# Fitting a nanobody to a Holliday junction resolvase

Lysine and arginine pose a double problem for a binder: their tips are charged, but their stems are greasy. The mostly helical site considered here, on a Holliday junction resolvase from Bacillaceae, mixes both with aromatic and aliphatic side chains. Where should a nanobody offer charge, and where hydrocarbon?

Target sequence: MIQLTIPGKPVPAVRMTQKSMYKNKYAQRYLLYKRKVGWIAKQHMKGKPIEGHVGVKLTHYIHGNRADIDNLFKGVTDALNKIVYKDDRQVKHMESRITPCKKEEQRTEIEIYELDSYGNIAN

Starting nanobody: QVQLQESGGGLVQAGGSLRLSCTTSGFTSGIYILSWFRQAPGEEREFVGAINWKGDITDYADSVEGRFTISRDNAKNTFYLQMNSLKTEDTAVYYCAREDDTPKDGDSFIGPDVWGQGTQVTVSS

Folding the sequences together gives this model.
Amino acid sequence: MIQLTIPGKPVPAVRMTQKSMYKNKYAQRYLLYKRKVGWIAKQHMKGKPIEGHVGVKLTHYIHGNRADIDNLFKGVTDALNKIVYKDDRQVKHMESRITPCKKEEQRTEIEIYELDSYGNIAN
Amino acid sequence: QVQLQESGGGLVQAGGSLRLSCTTSGFTSGIYILSWFRQAPGEEREFVGAINWKGDITDYADSVEGRFTISRDNAKNTFYLQMNSLKTEDTAVYYCAREDDTPKDGDSFIGPDVWGQGTQVTVSS
Repeated sequence: MIQLTIPGKPVPAVRMTQKSMYKNKYAQRYLLYKRKVGWIAKQHMKGKPIEGHVGVKLTHYIHGNRADIDNLFKGVTDALNKIVYKDDRQVKHMESRITPCKKEEQRTEIEIYELDSYGNIAN
Repeated sequence: QVQLQESGGGLVQAGGSLRLSCTTSGFTSGIYILSWFRQAPGEEREFVGAINWKGDITDYADSVEGRFTISRDNAKNTFYLQMNSLKTEDTAVYYCAREDDTPKDGDSFIGPDVWGQGTQVTVSS
């Protein structure tokens, strides 16, 4: 099992094109967030990406108005691609939750676990 | 040819402040992130913080949040790491690095493509 904590306000995925990168502040914030998630995951992995099926559980701690939960989930899983797993098609089970918190407690908790061929947690 | 060079490292007492500079040359226009990393003896490189190419959006590791600030001087092609309230555990070689984030097909995280030589920061008790 891999457990990661991404500090700071969770950031939903935004389409990353050359135009959006220059004109859309949300795309610019997502770029930095994606890189932060990726670097934290890379420091944790120490080895090769997981090759088998995985489950992903995300808890998004957000203060105030909440972003769309599916874009929050996509934001993290895209950032983990090629680092934790080789291909997001390896993700066979997903859980995502938004949990209210104080502004200074905002973060994303990430759990990644391997699955066997029957979809059960592998040992 | 893209180059990065750190300067401003040195010896400082705990609780003190120090400002590192990262001078850039050979940067073409484009979308990139400039990041600071550090490496203590016997440890792996640790992410410290990052700033976007416009200089207006930053992000930091938990261990330095509130104490370190990244900024840019566009006129000089220089990026700064202002380090305040220094602790002995901040002792490390500090590196600046660039990641070319020009959008490409495929969604790979590759990491920095250019690294500086590093500058030593030593925080004494």

All structures and outcomes here are computed predictions, untested by experiment. Each design is made from, and compared with, the best so far, called the incumbent. Edits are always to the nanobody.

## G30→N/D59→Y/F109→Y

Q: What happens with an edit in each binding loop, CDR1 to CDR3?

A: G30→N/D59→Y/F109→Y is predicted to bind worse. In the incumbent, D59 forms a salt bridge with target K36, F109 lies against target R35, G38, W39 and I83, and G30 grazes target Y22. Tyrosine cannot keep that bridge, but the variant has no reliable placement, and no single edit can be blamed.

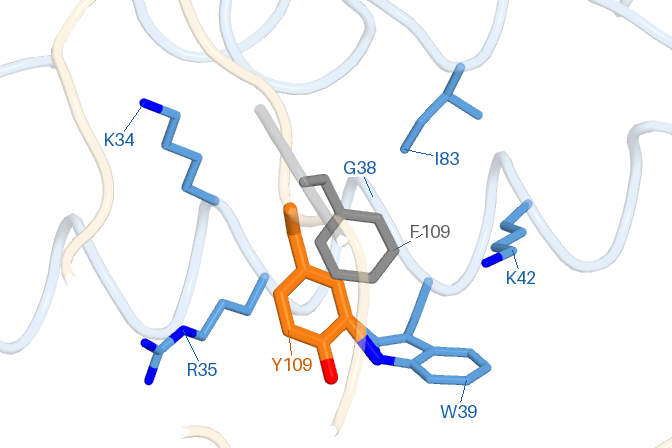
F109→Y near target R35, W39 and I83, with the old side chain gray, the new one orange and target residues blue. Throughout, dashed lines are the polar contacts of just the one model drawn; the discussion ignores those that don't recur across predictions.

## P103→N/G106→P

Q: What if a proline moves along CDR3?

A: P103→N/G106→P ranks far better and becomes the incumbent. G106 had no steady contact, whereas P106 rests on target M16 and M21 and makes a backbone hydrogen bond to K34. N103 trades proline's packing against target T17 and Q18 for a backbone hydrogen bond to Q18, as binder D101 and K104 gain similar bonds. Proline restricts the backbone, so the pair may reshape the loop to fit.

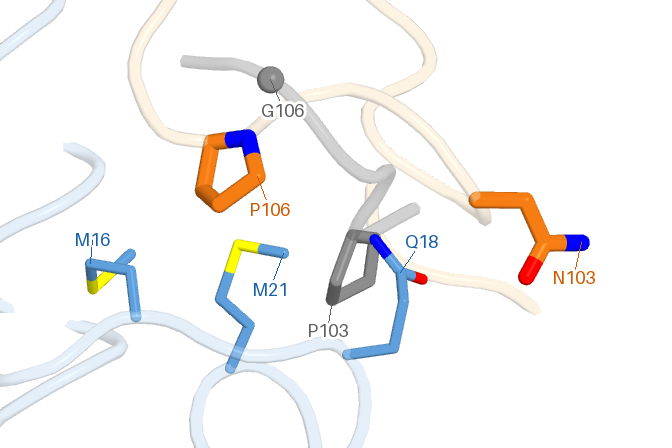
P103→N/G106→P beside target M16, Q18 and M21, with the old binder laid onto the new pose.

## I57→E/P106→V

Q: How do an acid in CDR2 and a valine in CDR3 fare?

A: I57→E/P106→V is strongly disfavored by the calculation. E57 gains salt bridges to target K25 and R29 but gives up isoleucine's packing against Q28, R29 and L32. V106 keeps proline's contacts, while binder I33 and D101 lose some of theirs. Exposed charge pairs may not repay lost packing, or the loop may loosen.

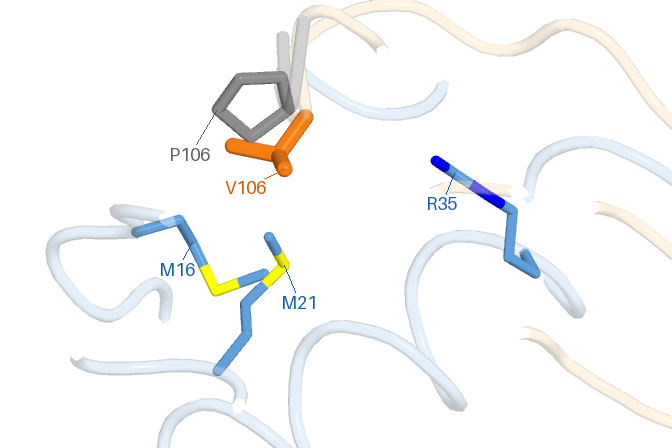
P106→V with target M16, M21 and R35.

## F109→P

Q: What does proline do in place of this CDR3 aromatic?

A: F109→P is predicted to bind far worse. It removes the ring that meets target R35, G38, W39 and I83, and the complex can no longer be modelled with confidence. In this version of the loop, apparently nothing compensates.

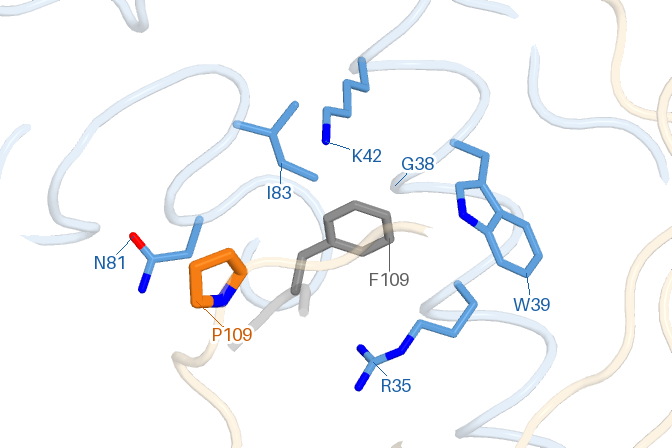
F109→P facing target R35, G38, W39 and I83.

## D107→F

Q: And if a CDR3 acid turns aromatic?

A: D107→F is predicted to be harmful. Binder D107 sits near a like charge, target D78, and phenylalanine replaces that repulsion with packing. However, binder D101, N103 and K104 lose their backbone hydrogen bonds to target Q18, suggesting that the local gain disturbs the wider loop.

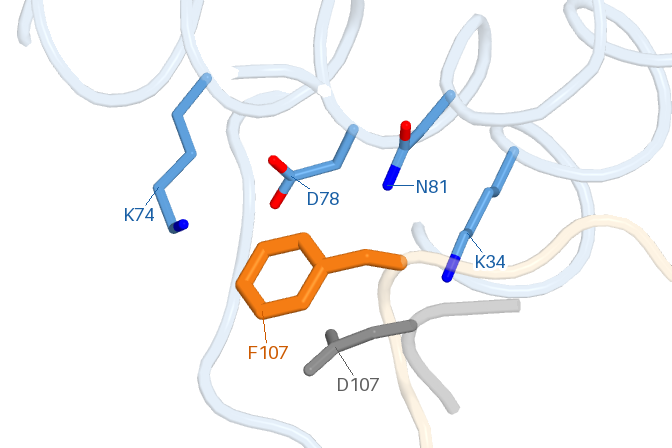
D107→F among target K34, K74, D78 and N81.

## I57→V/D107→L/G111→A

Q: What comes of three aliphatic replacements?

A: I57→V/D107→L/G111→A ranks far worse. Valine shortens the side chain lying against target Q28, R29 and L32, leucine removes the charge near target D78, and alanine adds a methyl near target W39. The variant's placement is too uncertain to explain the result.

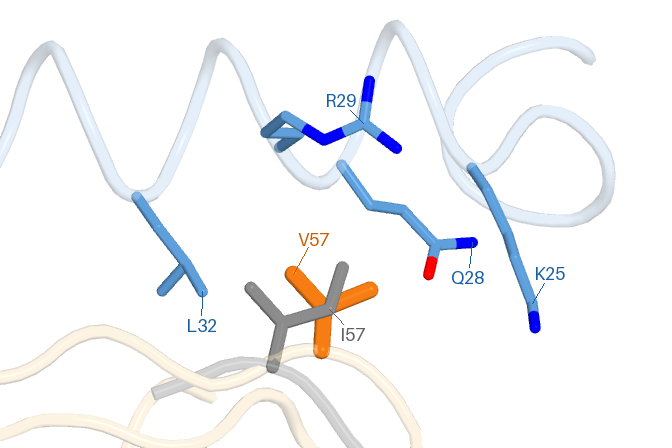
I57→V beside target Q28, R29 and L32.

## D101→F

Q: How does phenylalanine fare in place of another CDR3 aspartate?

A: D101→F is predicted to bind better, and is carried forward. The salt bridge to target R35 gives way to packing against that arginine, while contact with target L31 and the backbone bond to Q18 persist. The ring probably suits the nonpolar surface formed by leucine and the arginine stem. Elsewhere, binder D107 leaves the like charge of target D78, and binder W115 loses touch with target W39.

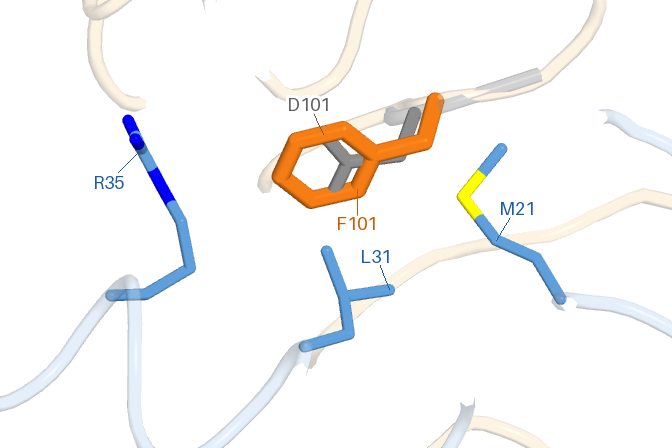
D101→F with target M21, L31 and R35.

## G111→E

Q: Does an extra acid late in CDR3 matter?

A: G111→E is predicted to be neutral, so the incumbent stays. Glycine only brushes target R35 and W39, whereas glutamate forms a salt bridge with target K42. The cost of ordering and desolvating the side chain may cancel that gain.

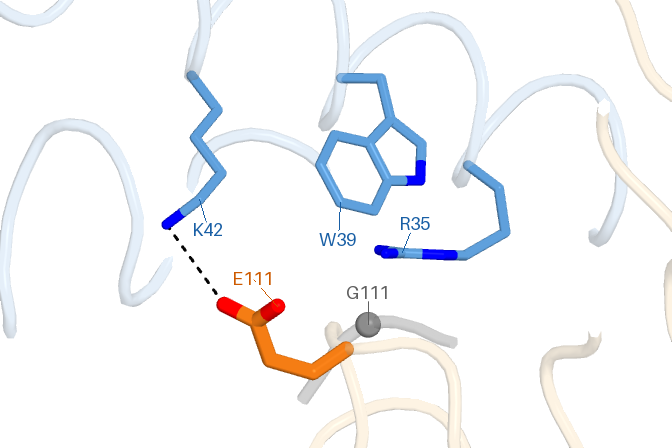
G111→E near target R35, W39 and K42.

## K54→H/K104→H

Q: What if two lysines become histidines?

A: K54→H/K104→H ranks about the same and is not kept. H54 loses lysine's hydrogen bond to the backbone of target Y22, perhaps offset by a new bond from binder N52 to target Q28. H104 retains the backbone bond to target Q18.

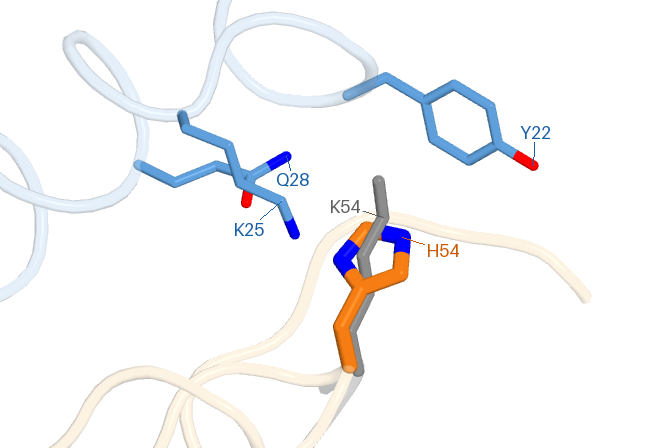
K54→H beside target Y22, K25 and Q28.

## W53→F/K104→R/F109→P

Q: How do a smaller aromatic, an arginine and a proline work together?

A: The calculation favors W53→F/K104→R/F109→P, making it the incumbent. F53 still meets target Y22 and Q28, and R104 still bonds to target Q18. P109 hardly reaches target R35, but binder P106, S108 and F47 gain backbone hydrogen bonds to target K34, R35 and Q43, respectively. Binder I110 covers much of the patch F109 occupied.

F109→P alone was strongly disfavored in an earlier incumbent. With F101 and the accompanying edits present, the loop may settle differently, though no one edit can take the credit.

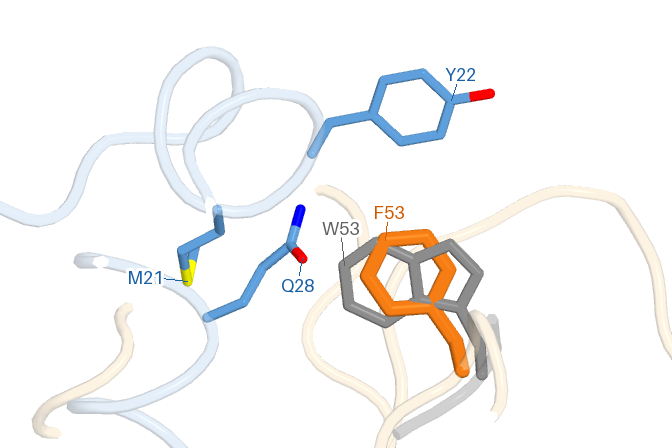
W53→F with target M21, Y22 and Q28.

## D59→Y/E99→D

Q: What if one acid becomes aromatic and another gets shorter?

A: D59→Y/E99→D is predicted to be strongly deleterious. Y59 touches target L32, Y33 and K36 but forfeits salt bridges to R29 and K36. D99 keeps the bridge to target R35 without glutamate's packing, and binder S108 loses a hydrogen bond to that arginine. Both charge and reach may matter.

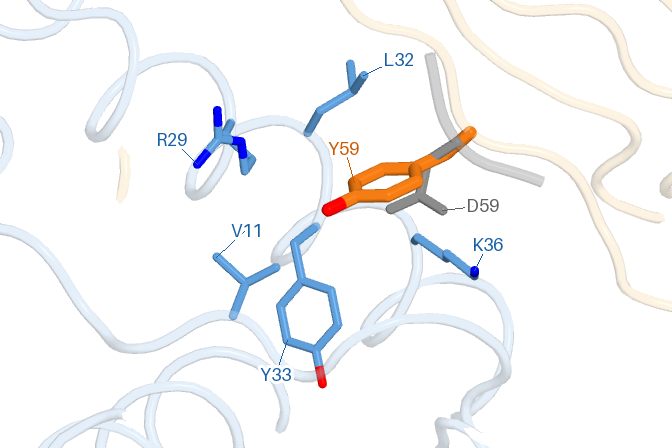
D59→Y among target R29, L32, Y33 and K36.

## I57→Q/E99→Q

Q: How does glutamine serve at these two positions?

A: I57→Q/E99→Q is predicted to bind far worse. It puts a polar group where isoleucine meets target Q28, R29 and L32, and removes the charge paired with target R35. Either could contribute, but there is no trustworthy pose to inspect.

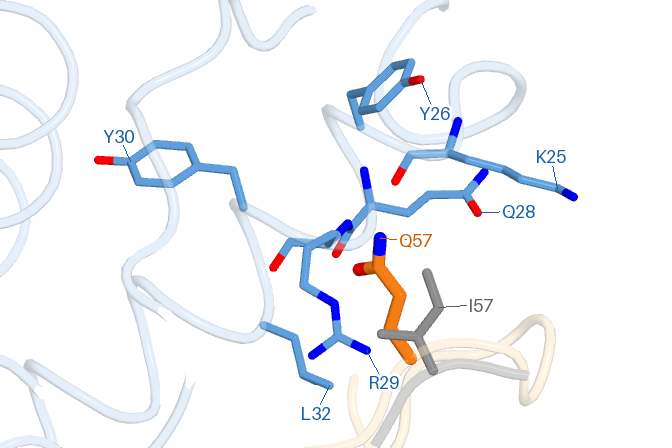
I57→Q near target Q28, R29 and L32, with the variant laid onto the earlier design's pose.

## F101→S

Q: What does a small polar side chain do here?

A: F101→S ranks worse. Serine still touches target L31 but loses the packing against R35 and the backbone bond to Q18. Binder F47 also shifts off target K36 and W39. With aspartate and serine both ranking below phenylalanine, nonpolar bulk seems useful here.

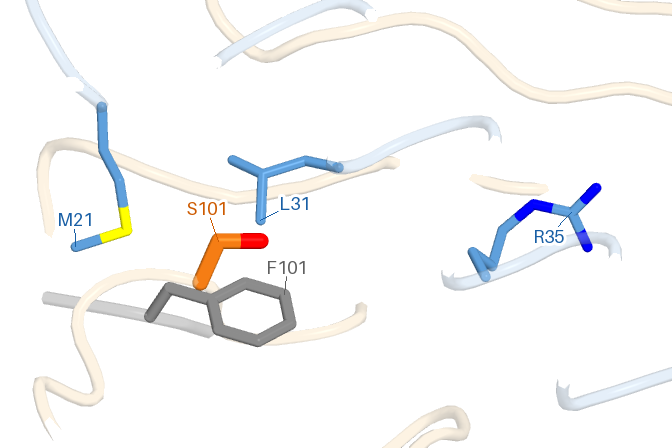
F101→S beside target M21, L31 and R35.

## I31→G/F53→W/I110→F

Q: What if CDR1 loses bulk while the other loops gain it?

A: The calculation strongly disfavors I31→G/F53→W/I110→F. Binder I31 nestles against target Q18, M21 and Y22, whereas glycine only skims Y22. W53 keeps the same partners, and F110 adds target K42 to its own. The gap at binder position 31 is a plausible cause, although it is not isolated.

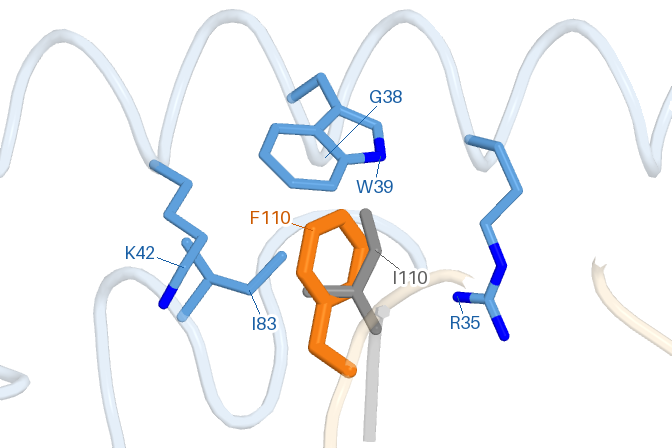
I110→F facing target R35, G38, W39, K42 and I83.

## G30→P

Q: Does stiffening CDR1 change anything?

A: G30→P is predicted to be harmless but no better, and the incumbent stays. Proline firms up a glancing contact with target Y22, while binder I110 loses contact with target I83, possibly an even trade.

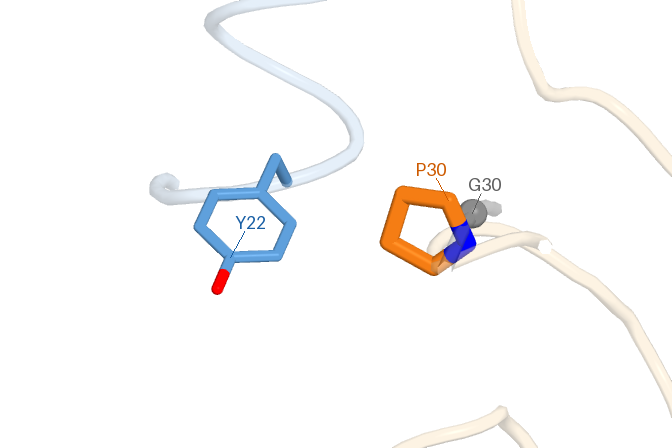
G30→P next to target Y22.

## W53→F/D101→F/P103→N/K104→R/G106→P/F109→P

The best design overall carries these edits. It ranks far better than the start, and its interface is predicted with confidence.

Final nanobody: QVQLQESGGGLVQAGGSLRLSCTTSGFTSGIYILSWFRQAPGEEREFVGAINFKGDITDYADSVEGRFTISRDNAKNTFYLQMNSLKTEDTAVYYCAREDFTNRDPDSPIGPDVWGQGTQVTVSS

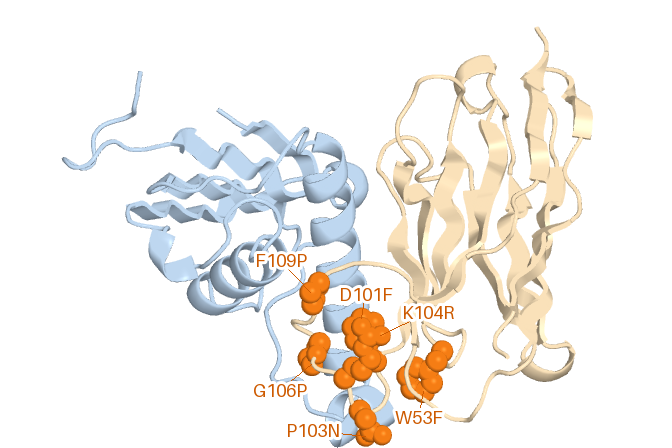
The whole final complex, with the target pale blue, the binder pale orange and side chains that differ from the start as orange spheres.

## What this target wants

The predictions favor nonpolar cover across this charged surface: binder I31 against target M21 and Y22, an aromatic at binder position 53 beside target Y22, I57 against target R29 and L32, and F101 across target L31 and R35. Binder F37, F47 and I110 gather around target W39.

They also favor keeping selected acids, with binder D59 pairing with target R29 and K36, and binder E99 with target R35. Added salt bridges do not by themselves improve the ranking.

In CDR3, shape appears central. N103 with P106 is favored, along with backbone hydrogen bonds to target Q18, K34 and R35. Binder position 104 accepts lysine, histidine or arginine, while proline at 109 depends on its context.

The calculation argues against serine at binder position 101 and phenylalanine at 107. Less certainly, since those edits came in groups, it argues against shrinking I31, making I57 smaller or polar, and replacing D59 or E99.